Interviewer: Which surface of the target does the binder cover?

Designer: A mostly hydrophobic helical face and the neighbouring strand of a DDE Tnp4 domain-containing protein from Spiroplasma, with basic residues along the edges. The 63-residue minibinder lays two helices across it. Every structure and outcome here comes from computation, not from an assay.

Interviewer: The target sequence is MIIDATETPIQRPKKRQKQSYSGKKKKHTIKTQVIIEQETKKIIATSFSLGKKHDYALFKESKIPILKNTKLIVDSGYQGIQKNHNNVLIPTKKTKKNPLNKEQKQYNRLVSKMRIIIENIFAILKKFKIITEKYRNRRKRFGLRFNLIASIYNLQLLYLT

The starting binder is MKRSRSERRREFNRLFRIFRKDARRLLKIFMMNFGLSEEEIKEMFKEMRDIGREAVIEMIRAR

Folding the sequences together gives this model.
Amino acid sequence: MIIDATETPIQRPKKRQKQSYSGKKKKHTIKTQVIIEQETKKIIATSFSLGKKHDYALFKESKIPILKNTKLIVDSGYQGIQKNHNNVLIPTKKTKKNPLNKEQKQYNRLVSKMRIIIENIFAILKKFKIITEKYRNRRKRFGLRFNLIASIYNLQLLYLT
Amino acid sequence: MKRSRSERRREFNRLFRIFRKDARRLLKIFMMNFGLSEEEIKEMFKEMRDIGREAVIEMIRAR
């Protein structure tokens, strides 16, 4: 499985801006986590949050059942996932004491190549007008429309191959 | 392509059933994360049906 998240800006009506005596404006983005099956490129699950939530925090909150030994290919934002999963491909981070060696750099390039699949899928999904033109709606409406587009994408995989 | 009316209808019904099943599965996970009213759920299924119908028709026409 390949797991990654993307952020999409949302617009809110000016009439509903909160006037707060001490509040900071909340971020006007939705983070969408997508899980794909690597071999088929099929979208098998989605999860959503408001604002800039850490990727691993959204993964934990989504509570999507994944077998402990399932191969997971993730970005470095998912650091900590290895505590509960035995078969994780995650980029190796350099430290101040331990810069990346040649093998670790090659490994990170391999992981990056595998993740190109999900990056391309995000680009395909974002071309749908329903996501780009009409997401002025509430968070619940964006998530609904995203899931419908994900289902159309999955159907296209079956029909066009 | 020279498909009969009955063949196009059968292909539509097959593809639309696949779409609907997959969309329900994905939406089940979404609905678990948000409280939706019955009206919101009804609107969701109407949008799903309408968008899915258009998408399947376009796929069949592209052949």

As a first step, does the binder mutation Arg25Phe reduce its hold on the target?

Designer: Yes, the predicted hold is greatly reduced. Arg25, in the first helix, hydrogen-bonds to the backbone of target Ile43 and Ile44, and the variant finds no reliable placement. Phenylalanine cannot make those bonds, which probably outweighs removing a positive charge near target Lys42.

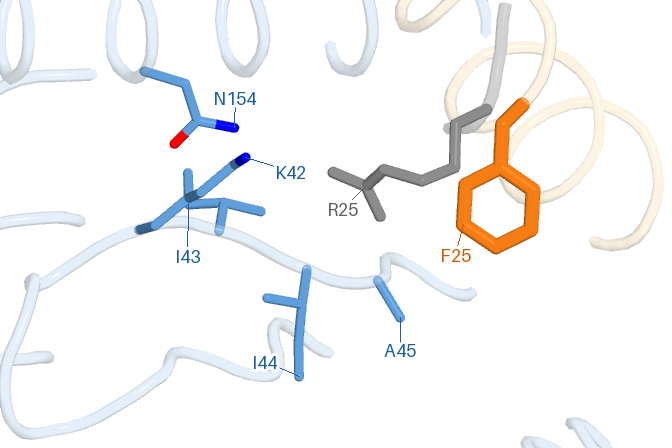
Arg25Phe laid onto the earlier pose near target Lys42, Ile43 and Ile44, with the old side chain gray, the new one orange and target residues blue. Each close-up shows one of several predicted models, with close polar atoms joined by dashes; the description keeps to bonds found in a majority of the models.

Interviewer: Tell me whether Asp22Thr affects binding.

Designer: It seems to: predicted binding weakens sharply. Asp22, a turn earlier in that helix, hydrogen-bonds to target Asn154, and the variant's position is uncertain. Threonine is uncharged and branched, so it may be a poor substitute beside target Lys42.

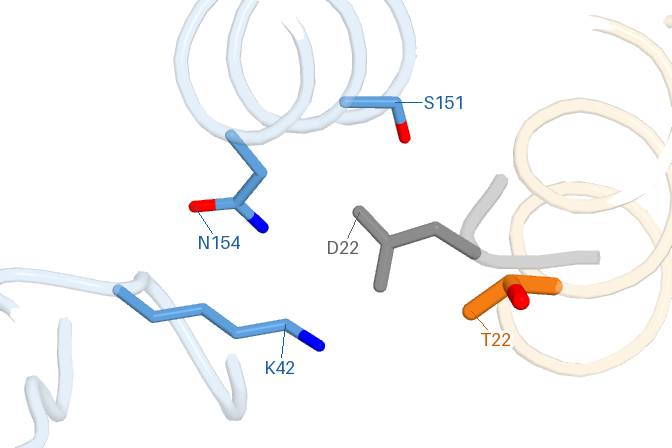
Asp22Thr laid onto the earlier pose, with target Lys42, Ser151 and Asn154.

Interviewer: Does Leu26Gly strengthen or weaken the complex?

Designer: It weakens the modelled complex greatly. Leu26 nestles between the target's strand and helix, against Ile43, Ile44, Ala45, Asn147, Ala150 and Ser151. No dependable pose remains with glycine, which likely empties that space and loosens the binder's helix.

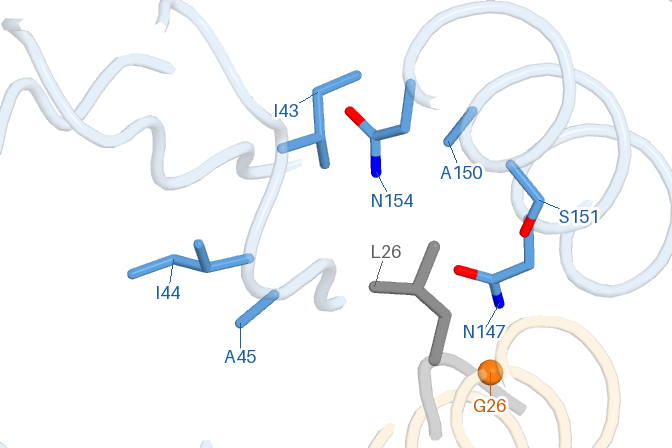
Leu26Gly laid onto the earlier pose, with target Ala45, Asn147, Ala150 and Ser151.

Interviewer: What's the effect of Phe19Pro/Glu47Asp on binding?

Designer: Strongly negative, by prediction. Phe19 rests on target Ser151 and Ile152, while Glu47, in the second helix, forms salt bridges with target Arg141 and Arg145. The variant has no clear docking position. Proline disrupts helices and aspartate has less reach, so either could be responsible.

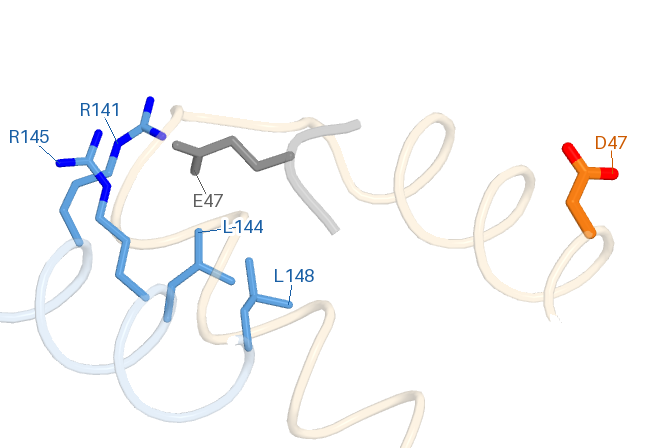
Glu47Asp laid onto the earlier pose, with target Arg141 and Arg145.

Interviewer: Does the Glu11Leu/Phe30Leu variant hold on more tightly?

Designer: Seemingly not; its predicted grip loosens drastically. Glu11 hydrogen-bonds to target Tyr159, and Phe30 lies against target Phe48 and Gly143. The variant cannot be placed with confidence. Leucine offers neither a hydrogen-bonding side chain nor a flat ring, and both losses may matter.

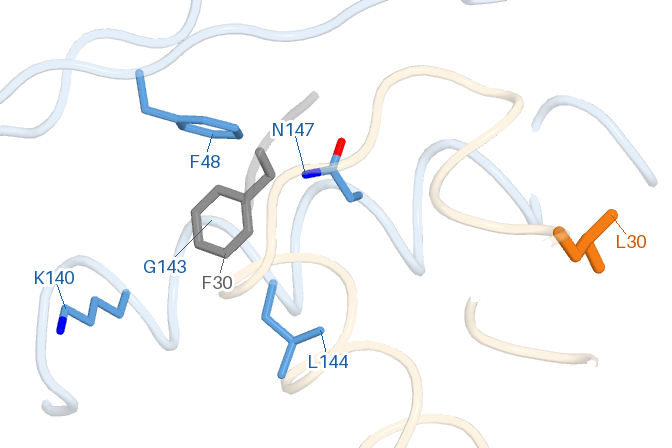
Phe30Leu laid onto the earlier pose, with target Phe48 and Gly143.

Interviewer: Does Ile51Phe reduce the binder's hold?

Designer: No, the predicted hold becomes firmer. This second-helix position trades contact with target Ile130 for contact with Leu148. The larger ring probably fits the hydrophobic face of the target's helix better. The variant becomes the current lead.

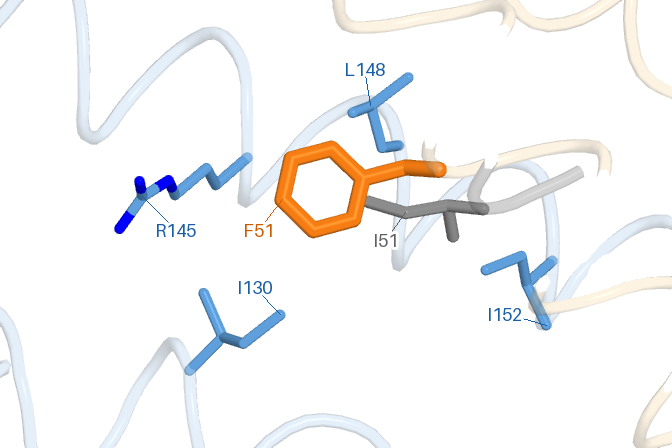
Ile51Phe with target Ile130, Leu148 and Ile152.

Interviewer: Tell me whether adding Arg3Ala/Leu15Phe affects binding.

Designer: It seems to: computed binding is far weaker. Arg3, in the opening loop, only grazes target Tyr159, whereas Leu15 sits against both Leu155 and Tyr159 of the target. No convincing pose emerges. Crowding by the new ring is plausible, but this step doesn't separate the two mutations.

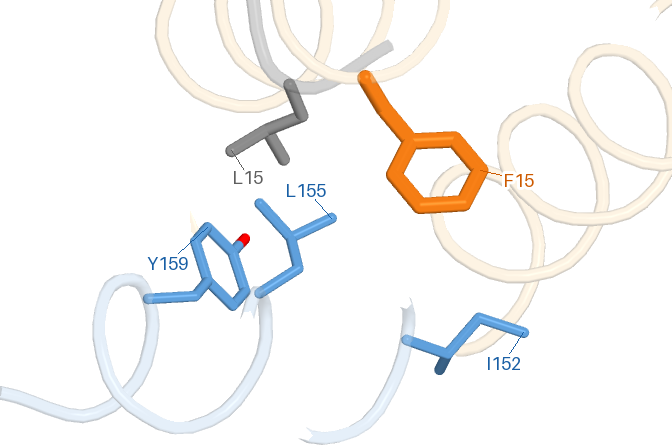
Leu15Phe laid onto the earlier pose, with target Leu155 and Tyr159.

Interviewer: Does Ile29His/Val56Ile strengthen or weaken the complex?

Designer: It strengthens the predicted complex. Ile29 touches target Ala45; histidine instead reaches target Ser62 and Ile64, hydrogen-bonding to the Ser62 backbone. In the second helix, isoleucine's extra carbon turns a glancing contact with target Leu155 into real packing. Either may help, and both enter the current lead.

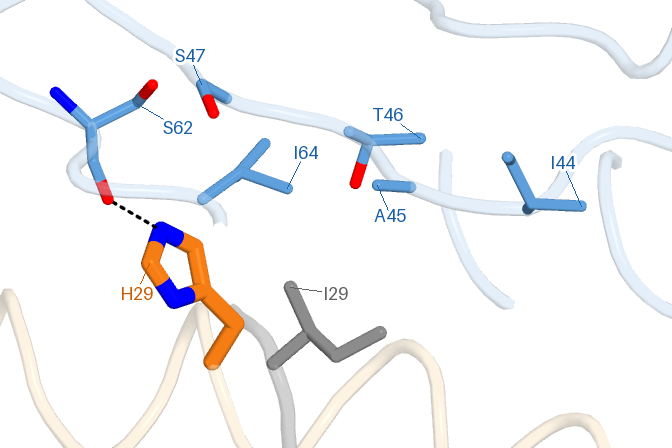
Ile29His with target Ala45, Ser62 and Ile64.

Interviewer: What's the effect of Leu26Tyr?

Designer: Strongly negative in the prediction. In the current lead, Leu26 fits against target Ala45, Asn147, Ala150 and Ser151, and with tyrosine the pose becomes unreliable. Since glycine also fares badly, I infer that this space needs filling but has little room to spare.

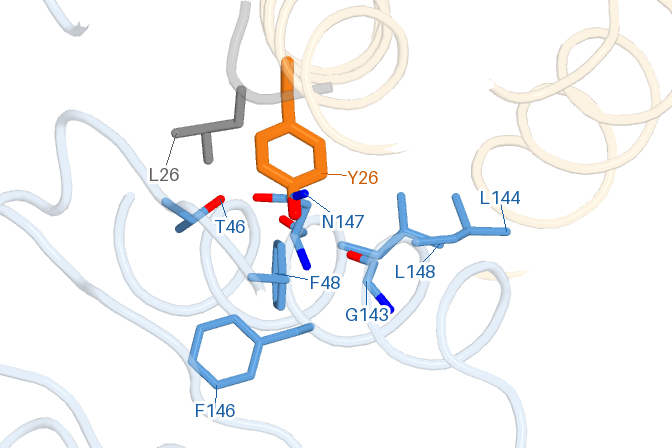
Leu26Tyr laid onto the earlier pose, with target Phe48, Gly143 and Asn147.

Interviewer: Does the Asn33Leu/Leu36Phe variant hold on more tightly?

Designer: Seemingly not; its modelled grip is far looser. Asn33, late in the first helix, has no consistent target contact, and Leu36, in the connecting loop, leans on target Lys140. The variant has no settled position, and those contacts don't explain why.

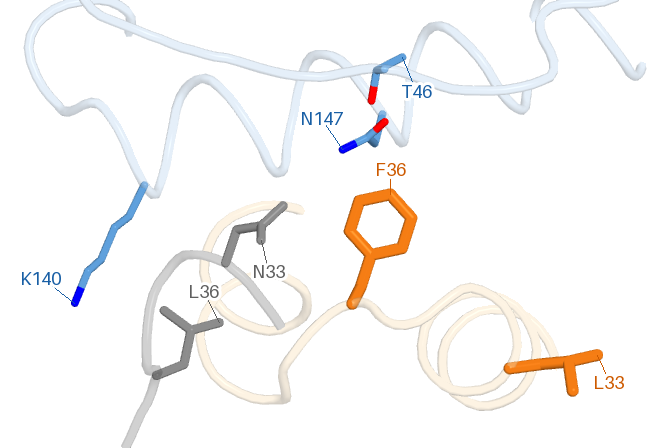
Asn33Leu/Leu36Phe laid onto the earlier pose, with target Thr46, Lys140 and Asn147.

Interviewer: Does Leu26Ile/Ala55Leu reduce the hold?

Designer: Yes, the predicted hold drops steeply. Leu26 occupies the space beside target Ala45 and Asn147, Ala55 sits against target Ile152, and the variant's placement is doubtful. Isoleucine branches closer to the backbone and may fit poorly, or leucine may overcrowd position 55.

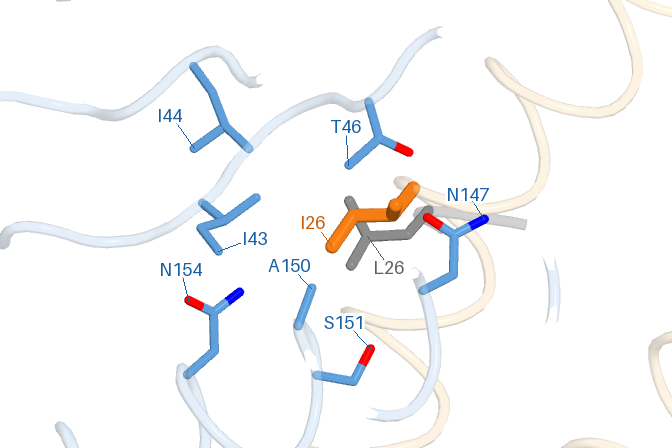
Leu26Ile with target Asn147, Ala150 and Ser151.

Interviewer: Tell me whether Leu27Asn/Phe34Tyr affects binding.

Designer: It doesn't appear to: predicted binding is about the same. Asn27 keeps leucine's contacts with target Leu144 and Asn147 and adds a hydrogen bond to Asn147, as does the binder's Leu26 backbone. The ring at 34 shifts from target Arg139 to Lys140. However, binder His29 loses target Ser62, and binder Glu47 loses target Leu144. Gains and losses may cancel, and the current lead stays.

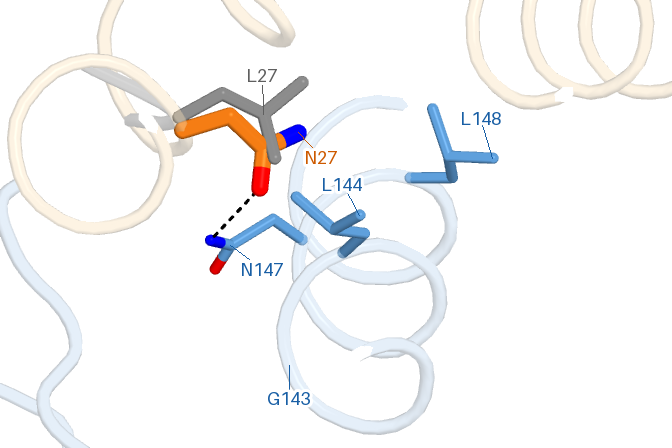
Leu27Asn with target Leu144 and Asn147.

Interviewer: Does Phe19Tyr/Phe34His strengthen or weaken the complex?

Designer: It strengthens the computed complex, so both join the current lead. Tyr19 keeps phenylalanine's contacts with target Ser151 and Ile152. His34 gives up target Arg139 and only brushes Phe48 and Lys140 there. Binder Leu26 and His29 also lose packing against target Ala150 and Ser62, respectively. The contacts don't account for this gain.

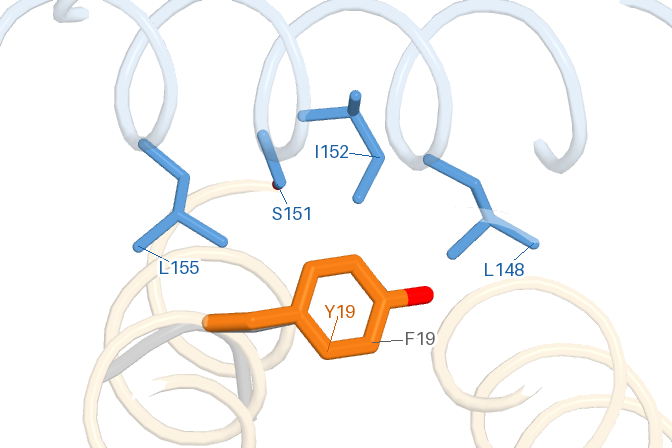
Phe19Tyr with target Ser151 and Ile152.

Interviewer: What's the effect of Ile18Tyr/Glu43Leu?

Designer: Strongly negative, as modelled. Binder Ile18 lies against target Leu155, and binder Glu43 forms a salt bridge with target Arg141. No trustworthy pose remains. Leucine cannot pair with that charge, and tyrosine may be too bulky, but their effects can't be separated.

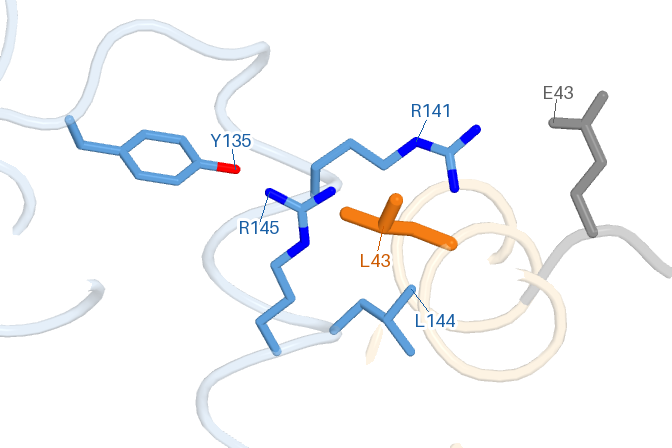
Glu43Leu laid onto the earlier pose, with target Arg141 and Arg145.

Interviewer: Does the Ala23Phe/Ala55Val variant hold on more tightly?

Designer: Seemingly not; its predicted grip loosens. Ala23 just skims target Ser151, whereas Phe23 reaches target Leu144, Asn147 and Leu148 and makes a backbone hydrogen bond to Ser151. Val55 still meets target Ile152, and binder Leu26 regains target Ala150. Added contact doesn't guarantee a better fit; perhaps the larger side chains strain a close approach.

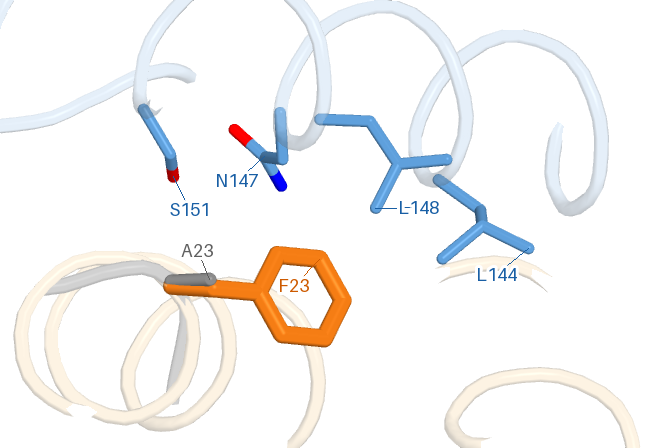
Ala23Phe with target Leu144, Asn147, Leu148 and Ser151.

Interviewer: Does Leu36Phe/Ile60Val reduce the hold?

Designer: No, the predicted hold is essentially unaffected, and the current lead stays. Phe36 leans on target Lys140 as leucine does. Position 60 loses a faint contact with target Tyr159, while binder Arg63 gains a hydrogen bond to that residue's backbone. Tolerance of Phe36 here casts suspicion on Asn33Leu in the earlier pairing, though the surrounding sequence differs.

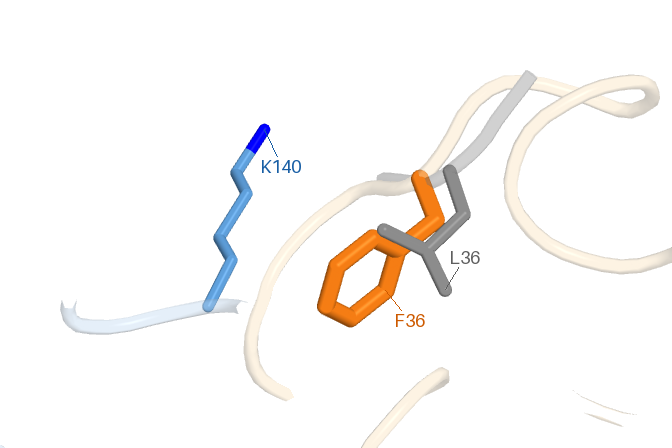
Leu36Phe with target Lys140.

Interviewer: Which design comes out best overall?

Designer: The one carrying Phe19Tyr/Ile29His/Phe34His/Ile51Phe/Val56Ile, predicted to bind far better than the start, with a confidently modelled interface.

Its sequence is MKRSRSERRREFNRLFRIYRKDARRLLKHFMMNHGLSEEEIKEMFKEMRDFGREAIIEMIRAR

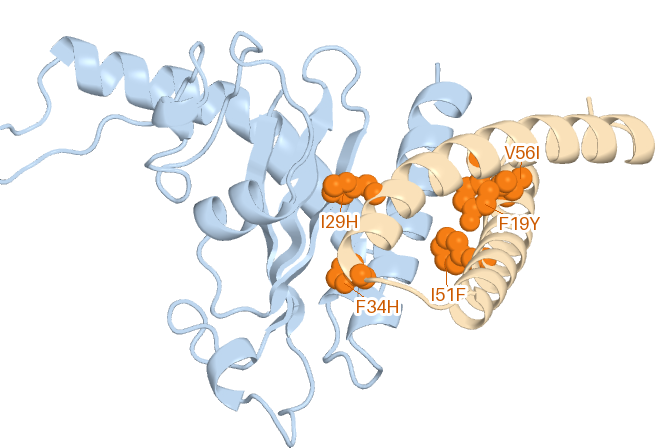
The whole final complex, with the target pale blue, the binder pale orange and side chains that differ from the start as orange spheres.

Interviewer: What does this target want from a binder?

Designer: The predictions favor hydrophobic cover for its helical face: binder Phe51 over target Leu148, Ile149 and Ile152, an aromatic at 19 beside target Ile152, and binder Leu15, Ile18, Ile56 and Met59 around target Leu155. Near the strand, they favor leucine at 26, with binder Phe30 against target Phe48.

Around that patch, they favor specific polar partners: binder Arg25 for the backbone of target Ile43 and Ile44, Asp22 for target Lys42 and Asn154, and Glu11 and Arg63 for target Tyr159. Glutamates at 40, 43 and 47 pair with target Lys140, Arg141 and Arg145.

The clearest things to avoid are phenylalanine at 25, threonine at 22, and glycine or tyrosine at 26. Paired mutations also suggest caution with proline in the first helix, shortening or removing the glutamates, and adding bulk at 15, 18, 23 or 55.